# Fitting an antibody Fv to a HicB family antitoxin

This site mixes greasy surface with charge. Its strands expose leucine, valine and tryptophan, and a neighbouring helix offers alanines and a methionine, but aspartate, lysine and arginine lie in among them. A binder has to cover the nonpolar patches without stranding those charges. The target is a type II toxin-antitoxin system HicB family antitoxin from Chloroflexota, possibly just one domain of it. All structures and binding effects here are computed predictions, not experimental findings.

Target sequence: MMNSAVALDEAVIPVTVDYLEQDRVYKVSCPMLPGCHAWGRTLDAAIQAMPDNVRAMIAARLANGSPVPTSLAHLRADTRLVIRVVPA

Starting Fv: VH: EVQLVESGGGLIQPGGSLRLSCSASEFFSSFYQPTWVRQAPGKGLEWVSIILGEDFTLYADSVKGRFSISRDDSRNTLYLQMNSLRAEDTAVYYCARMPFLKFGIPPDSYRGIWGQGTMVTVSS VL: QSALTQPPSASGSPGQSVTISCTGTRSNDVNLDYVSWYQQHPGKAPKLIISEVNKRASGVPARFSGSKSGNRASLTVSGLQTEDEADYYCSSYGSSFIIRVFGTGTKVTVL

This is the structural model for those sequences.
């Protein structure tokens, strides 16, 4: 019997990465949501913090009537956010 | 060390306009939230406005539609355009770099920094 | 109105401890895991002293400590000194997790 794969309900969130030398932290930024950032002492920590920050920014923009990309406007609470690093 | 300097306050009649400025040596190249906060004489602190990125601005209900926050990255300057001023807008206006929402380990430089404020008096 | 309520005043003699409460008016409007405390001396700008409940800002003496339980955060100033006489504000994120809400403020008097 072939293993059944459960189709994951996922949304891919592109981020760019900067290292802030003065503060010794990684900063990841979401170009789709200007102003949406996360920070960490390691890149992995910054990436792991990004899903919550993305959801908070989407909720704030929706409540304010500000633009949200269509692909993000209807995210379900159980959709997994997959962070993908892209070139700046 | 980073210092924030507000300017543009003064005495203005109701219905008038003022533009506040806040400049710093490093303001928009960091991971802080640029913010305006005000404090009426003898009263507590009231958040006024925040700008994130280029196009996400938020305002307190008491100023929405009358105030506009903006930034000039080339000058490291934050602005607050205040129109249709009312007596209740009388306050010291602070610009600040506030700690923001984060879920990772905070950096050692993570702290709120405030300017000394600029006084706006709205009176006939 | 503020979603964070503080007592208007508190007082203590030098060497004593003072605890200031910061209470959410509705439990799901404010996330106290991100509560910060600001100290403001007369005529001065506020200064951050505690972030994320209990993390002292750089240069803040160990006599300042913070905690939370349920919908209440607390700032404790132990070993009270005359320079601790100031206004104290709690602050945290509102329901959007972007906008910071300030408490109503507490005037601490050193007797």
């Amino acid at each position: 019997m072939m293993n059944s794969a459960v189709a994951l309900d996922e949304a891919v969130i592109p981020v760019t990465v900067d290292y802030l030398e003065q503060d010794r932290v990684y900063k990841v930024s979401c170009p789709m949501l200007p102003g949406c950032h996360a920070w960490g002492r390691t890149l992995d920590a910054a990436i792991q913090a990004m899903p919550d920050n993305v959801r908070a920014m989407i909720a704030a923009r929706l409540a304010n009537g500000s633009p949200v990309p269509t692909s993000l406007a209807h995210l379900r609470a159980d959709t997994r956010l997959v962070i993908r690093v892209v070139p700046a | 060390e980073v210092q924030l300097v507000e300017s543009g306050g003064g005495l203005i009649q109701p219905g008038g306009s003022l533009r506040l400025s806040c400049s710093a040596s490093e303001f928009f190249s960091s991971f802080y939230q640029p913010t305006w906060v005000r404090q009426a004489p003898g009263k507590g602190l009231e958040w006024v406005s925040i700008i994130l990125g280029e196009d996400f601005t938020l305002y307190a209900d008491s100023v929405k539609g009358r105030f506009s926050i903006s930034r000039d990255d080339s000058r490291n300057t934050l602005y607050l355009q205040m129109n249709s001023l009312r007596a209740e807008d009388t306050a010291v206006y602070y610009c600040a770099r506030m700690p923001f929402l984060k879920f990772g380990i905070p950096p050692d430089s993570y702290r709120g920094i405030w300017g000394q404020g600029t006084m706006v008096t709205v009176s006939s | 109105q503020s979603a964070l309520t503080q007592p208007p005043s508190a007082s203590g003699s030098p060497g004593q401890s003072v605890t200031i409460s910061c209470t959410g008016t509705r439990s799901n409007d404010v996330n106290l895991d991100y509560v910060s405390w600001y100290q403001q001396h007369p005529g001065k700008a506020p200064k951050l002293i505690i972030s994320e409940v209990n993390k002292r800002a750089s240069g803040v003496p160990a006599r300042f400590s913070g905690s939370k339980s349920g919908n209440r955060a607390s700032l404790t100033v132990s070993g009270l000194q005359t320079e601790d006489e100031a206004d104290y504000y709690c602050s945290s994120y509102g329901s959007s997790f972007i906008i910071r809400v300030f408490g109503t403020g507490t005037k601490v008097t050193v007797l």

Numbering runs sequentially along each chain, not by an antibody scheme. At the outset, heavy F56 in CDR-H2 lies across target M57, A60, R61 and S66, while heavy D55 forms a salt bridge with target R61. On the strand side, heavy F31 in CDR-H1 meets target L20 and D23, and heavy F100 in CDR-H3 rests against target W39. This design is the first baseline.

## Round 1: heavy G53→R + F56→S

Heavy G53→R + F56→S likely makes the Fv a looser binder than the baseline. Heavy G53 only grazes target P34 and G35, whereas heavy F56 covers a broad patch around target M57. The variant cannot be placed reliably, so its contacts are unknown. Serine would leave that patch exposed, and arginine would bring positive charge near target R61; either could be responsible. The baseline stays.

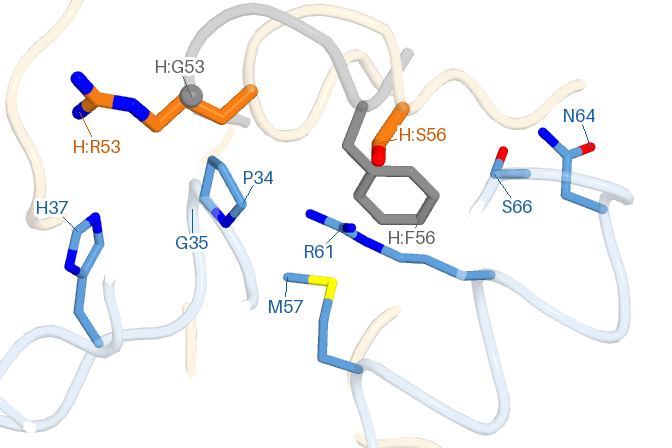
Heavy F56→S + G53→R near target P34, G35, M57 and R61, with old side chains gray, new ones orange and target residues blue. Each close-up shows one of several predicted models, with close polar atoms joined by dashes; the text goes by what most predictions agree on, which may be fewer bonds.

## Round 2: heavy F31→I + P107→M

The heavy F31→I + P107→M pair is predicted to leave affinity about where it is. Isoleucine at heavy 31 keeps target D23 and trades target L20 for W39. In CDR-H3, methionine loses the proline's contact with target V25. Heavy P106 picks up target R41, but the heavy D55 salt bridge goes, as do the hydrogen bond from heavy S109 to target D23 and the contact of heavy F103 with target D52. The contacts do not explain why these losses cost so little. Neither change is kept.

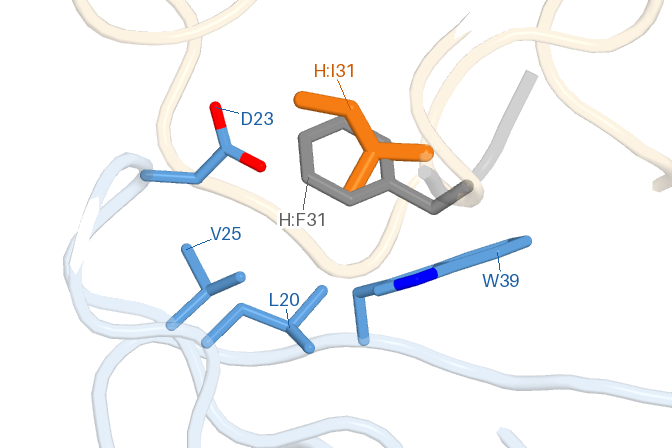
Heavy F31→I beside target L20, D23, V25 and W39.

## Round 3: heavy G53→S + I105→L

Following heavy G53→S + I105→L, the target is expected to be bound better than by the baseline. Where glycine offered almost nothing, serine sits against target P34 and hydrogen-bonds to target R61. Leucine at heavy 105 brushes target W39, where isoleucine had no lasting contact, and heavy S109 loses its hydrogen bond to target D23. A small hydroxyl suits the space beside an arginine, so I suspect the serine, though it is not tested alone. Both changes enter the baseline.

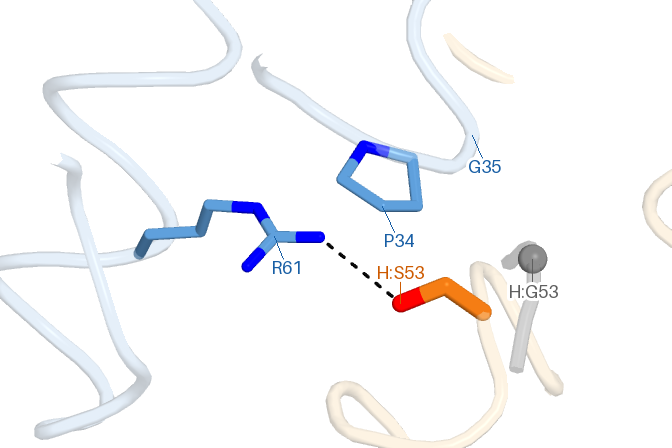
Heavy G53→S with target P34, G35 and R61.

## Round 4: heavy D55→E + F103→Y

In the heavy D55→E + F103→Y variant, the modelled interaction is weakened. In the baseline, heavy D55 pairs with target R61 and touches P67, and heavy F103 leans on target D52. No dependable pose emerges for the variant. Glutamate keeps the charge but may overshoot the salt bridge, and tyrosine adds a hydroxyl that needs room and a partner. Both look conservative, yet the pair is dropped.

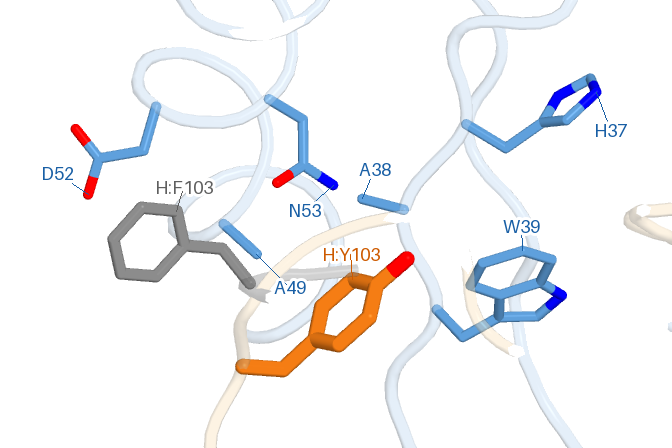
Heavy F103→Y, with the variant laid onto the earlier pose, near target W39, A49, D52 and N53.

## Round 5: heavy F56→A + Y110→I

The heavy F56→A + Y110→I variant is predicted to be a far worse binder than the baseline. Heavy F56 now spans target M57, A60, R61, N64 and S66, and heavy Y110 in CDR-H3 lies against target D23. The variant's position is too uncertain to read. A methyl group cannot cover what a phenyl ring does, which, as in round 1, points toward heavy 56, although losing the tyrosine may also matter. The baseline holds.

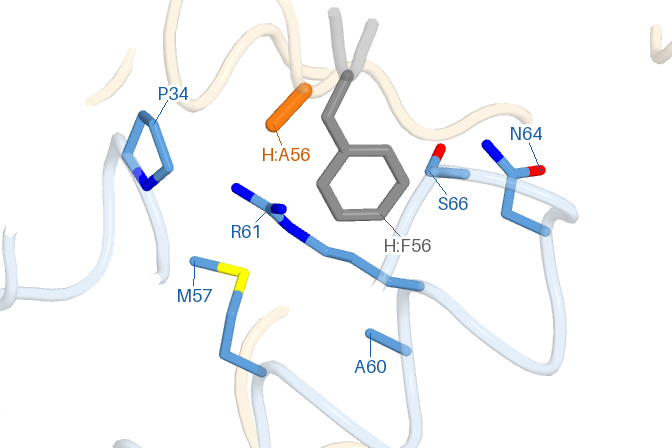
Heavy F56→A facing target M57, A60, R61, N64 and S66.

## Round 6: heavy P106→A + Y110→K

The short version for heavy P106→A + Y110→K: likely worse binding. Heavy P106 has no persistent contact, while heavy Y110 touches target D23. Lysine might seem a natural partner for that aspartate, but there is no trustworthy pose to show a salt bridge. Perhaps the ring matters more than charge, or the proline helps shape CDR-H3. Neither change is carried forward.

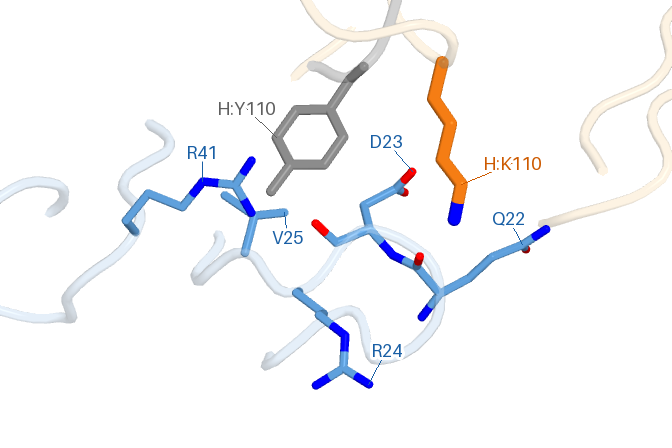
Heavy Y110→K, with the variant laid onto the earlier pose, near target D23, R24 and R41.

## Round 7: heavy Y32→R + F103→V

Heavy Y32→R + F103→V likely loosens binding relative to the baseline. Heavy Y32 in CDR-H1 skims target L20, D23 and K27, and heavy F103 contacts target D52. The variant has no well-defined placement. Arginine could be repelled by target K27, and valine may be too short to reach the surface. The baseline is unchanged.

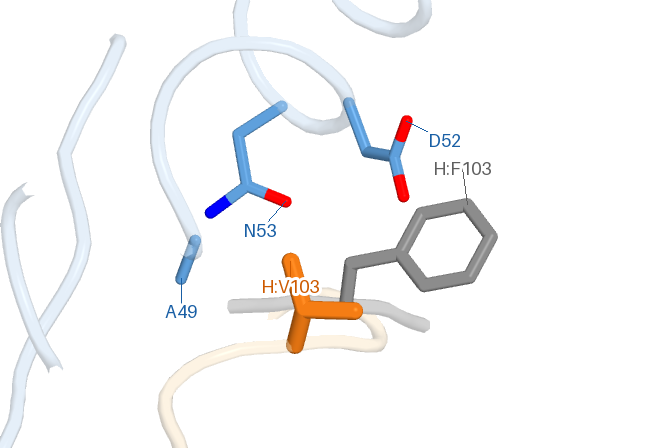
Heavy F103→V near target A49, D52 and N53.

## Round 8: heavy S30→D + light I98→Y

The heavy S30→D + light I98→Y combination boosts predicted affinity. In CDR-L3, isoleucine only just reaches target A60, but tyrosine lies over both target M57 and A60. A flat ring is a good cover for methionine and alanine on a helix face. Heavy 30 makes no stable contact here as either serine or aspartate, so the visible gain is on the light chain, though a longer-range effect of the charge remains possible. Both are kept in the new baseline.

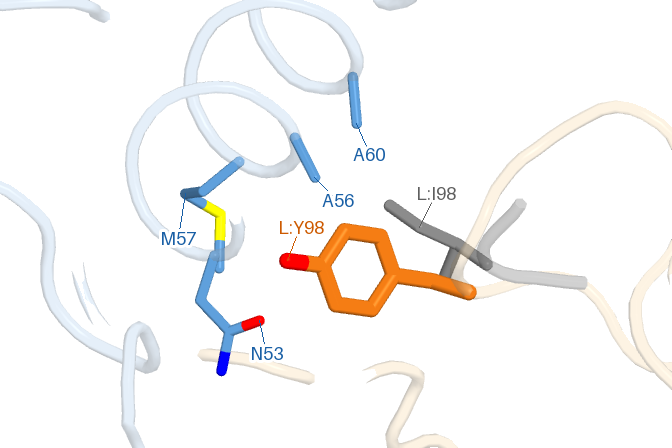
Light I98→Y against target A56, M57 and A60.

## Round 9: heavy F31→I + L52→I + D55→G + light Y98→P

Following heavy F31→I + L52→I + D55→G + light Y98→P, the target is expected to be bound far worse. Heavy 31 keeps target L20 and W39 but lets go of V25 and K27. Heavy 52 stays marginal, glycine at heavy 55 gives up target R61 and P67, and proline at light 98 exchanges target M57 for A56 while retaining A60. The Fv shifts, and heavy T57 loses its backbone hydrogen bond to target N64, while heavy Y110 gains a hydrogen bond and packing with target D23.

Round 2 tolerated both heavy F31→I and a lost salt bridge, so the damage may come from several losses accumulating. All are discarded.

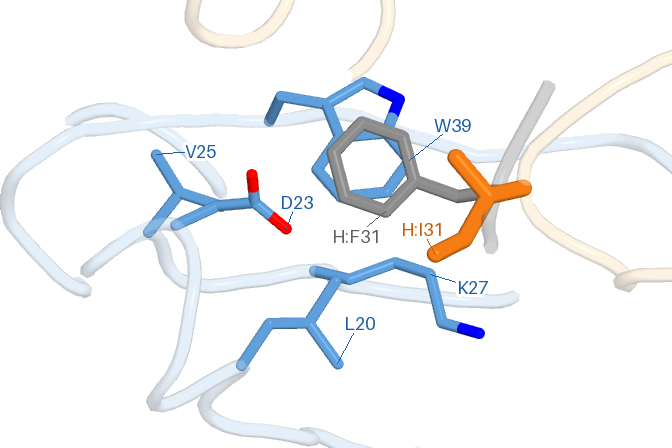
Heavy F31→I among target L20, V25, K27 and W39.

## Round 10: heavy F31→Y + S53→R

In the heavy F31→Y + S53→R variant, the computed interaction is greatly weakened. Heavy F31 nestles among target L20, V25, K27 and W39, and heavy S53 hydrogen-bonds to target R61 and the backbone of P34. The variant yields no credible pose. Arginine at heavy 53 has now appeared in two setbacks, consistent with crowding and repulsion beside target R61, but a hydroxyl at heavy 31 could also be unwelcome. The baseline stands.

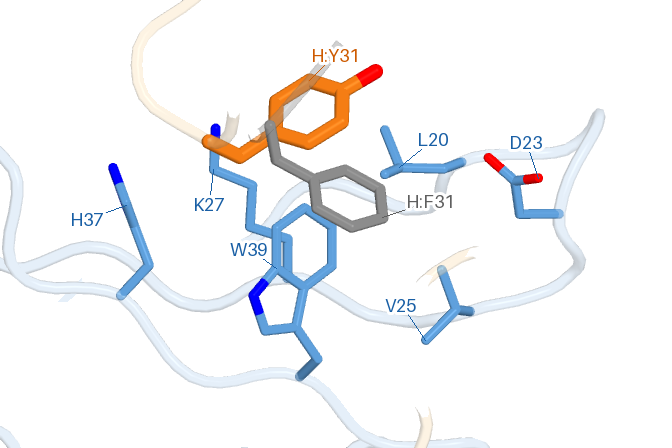
Heavy F31→Y with target L20, V25, K27 and W39.

## Round 11: heavy L52→Y + L101→M + F103→L + light F97→Y

The heavy L52→Y + L101→M + F103→L + light F97→Y variant is predicted to be a better binder than the baseline. Heavy 103 moves from target D52 and N53 to W39, plausibly a better partner for a hydrocarbon side chain. Light 97 goes from brushing target A56 to resting on it, and light Y98 now reaches that alanine too. Heavy Y52 only grazes target G35, and heavy 101 loses its faint contact with target W39. The credit cannot be divided, and the whole set becomes the baseline.

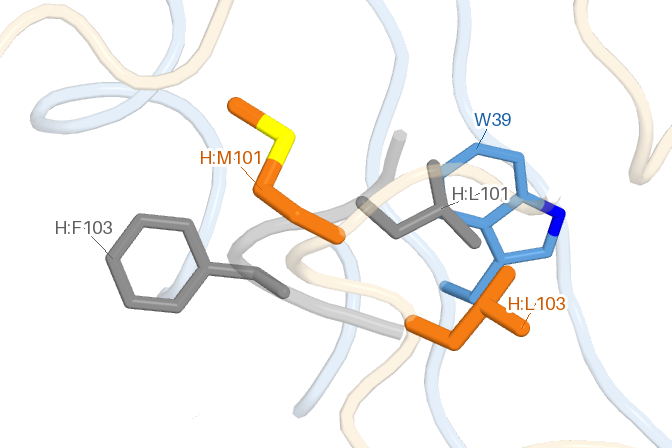
Heavy F103→L + L101→M beside target W39, with the old binder laid onto the new pose.

## Round 12: heavy F56→W + P107→H

The short version for heavy F56→W + P107→H: likely much worse binding. Heavy F56 still covers the patch around target M57 and R61, while heavy P107 has no regular contact. The model cannot settle on a pose. With serine, alanine and now tryptophan at heavy 56 all in poorer variants, the patch may suit phenylalanine's particular size, though replacing the proline could also disturb CDR-H3. Neither change survives.

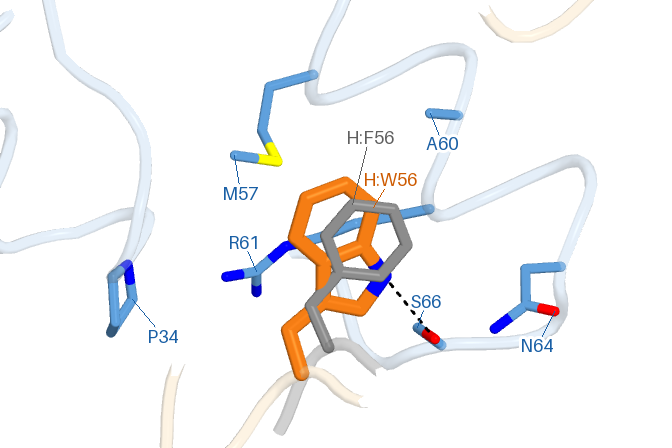
Heavy F56→W next to target M57, A60, R61, N64 and S66.

## Round 13: heavy Y52→L + L103→S

Heavy Y52→L + L103→S likely makes the Fv a looser binder. Either residue at heavy 52 just skims target G35. Serine at heavy 103 replaces leucine's packing against target W39 with a hydrogen bond between the two backbones, and heavy D55 slips off target P67. I infer that the hydrogen bond does not repay the lost cover on the tryptophan, though the reversion at heavy 52 may contribute. The baseline is retained.

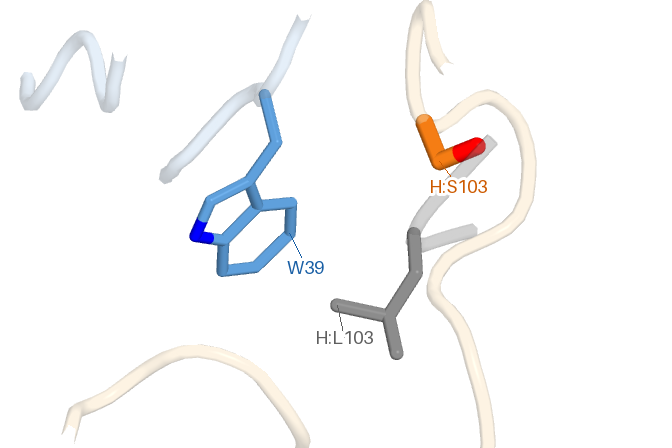
Heavy L103→S at target W39.

## Round 14: heavy S53→V + D55→V + S109→T + light S96→N

The heavy S53→V + D55→V + S109→T + light S96→N set severely compromises predicted affinity. Heavy S53 and D55 both engage target R61, whereas heavy S109 and light S96 merely brush target D23 and A56, respectively. No reliable structure shows the new contacts. Valine side chains offer neither a hydrogen bond nor a charge, so stranding the arginine is the likeliest explanation. Nothing is carried forward.

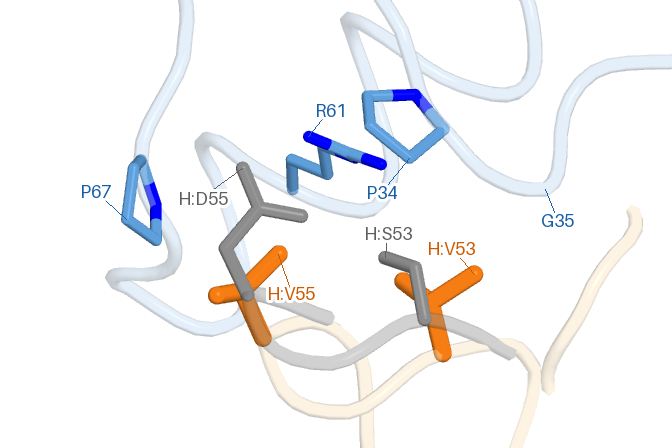
Heavy D55→V + S53→V around target P34, G35, R61 and P67.

## Round 15: heavy L105→N + light S96→G + Y97→D + Y98→F

Following heavy L105→N + light S96→G + Y97→D + Y98→F, the target is expected to be bound about as well as by the baseline. Heavy 105 leaves target V25, light 96 and 97 leave target A56, and as the Fv shifts, heavy F56 loses target S66. Phenylalanine at light 98 still covers target A56, M57 and A60, just as tyrosine does. This suggests that the ring matters more than its hydroxyl, and that the lost contacts are peripheral. The baseline stays.

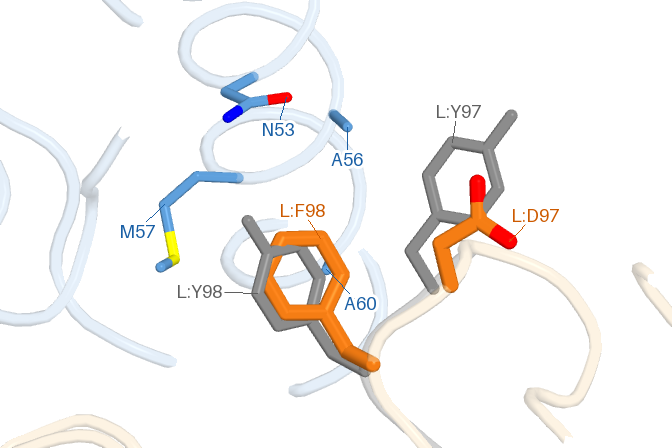
Light Y98→F + Y97→D along target N53, A56, M57 and A60.

## The final design

The best design is the round 11 baseline, carrying heavy S30→D + L52→Y + G53→S + L101→M + F103→L + I105→L + light F97→Y + I98→Y. It is predicted to bind far better than the start, with moderate confidence in the interface. In this model, heavy D30 forms a salt bridge with target K27 that was not evident in round 8.

Final Fv: VH: EVQLVESGGGLIQPGGSLRLSCSASEFFSDFYQPTWVRQAPGKGLEWVSIIYSEDFTLYADSVKGRFSISRDDSRNTLYLQMNSLRAEDTAVYYCARMPFMKLGLPPDSYRGIWGQGTMVTVSS VL: QSALTQPPSASGSPGQSVTISCTGTRSNDVNLDYVSWYQQHPGKAPKLIISEVNKRASGVPARFSGSKSGNRASLTVSGLQTEDEADYYCSSYGSSYYIRVFGTGTKVTVL

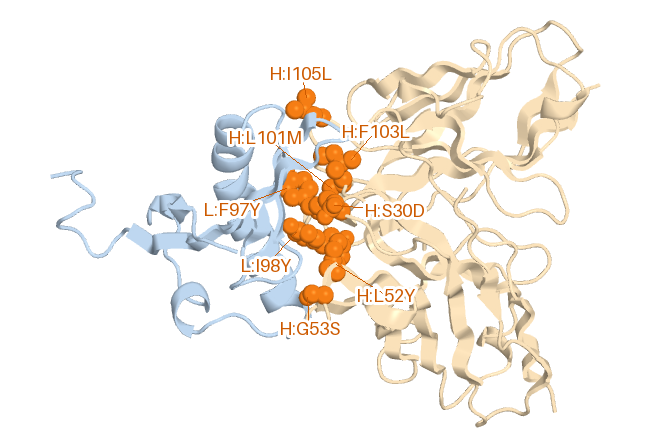
The whole final complex, with the target pale blue, the binder pale orange and side chains that differ from the start as orange spheres.

## What the predictions favor

Every round changes several residues, so these preferences are inferences. On the target's helix, the predictions favor phenylalanine at heavy 56 over M57, A60 and R61, and an aromatic ring at light 98 over A56, M57 and A60. Target R61 is best served by a small hydroxyl at heavy 53 and aspartate at heavy 55, while heavy T57 and L58 hold target N64.

On the strands, they favor nonpolar cover for target W39 from heavy F31, F100 and L103, with aspartate at heavy 30 as a plausible partner for target K27. Heavy 105 and light 96 and 97 appear more forgiving.

They argue against shrinking or enlarging heavy 56, putting arginine at heavy 53, stripping the polar partners from target R61, and cutting heavy 103 down to serine or valine. Replacing heavy Y110 also calls for caution.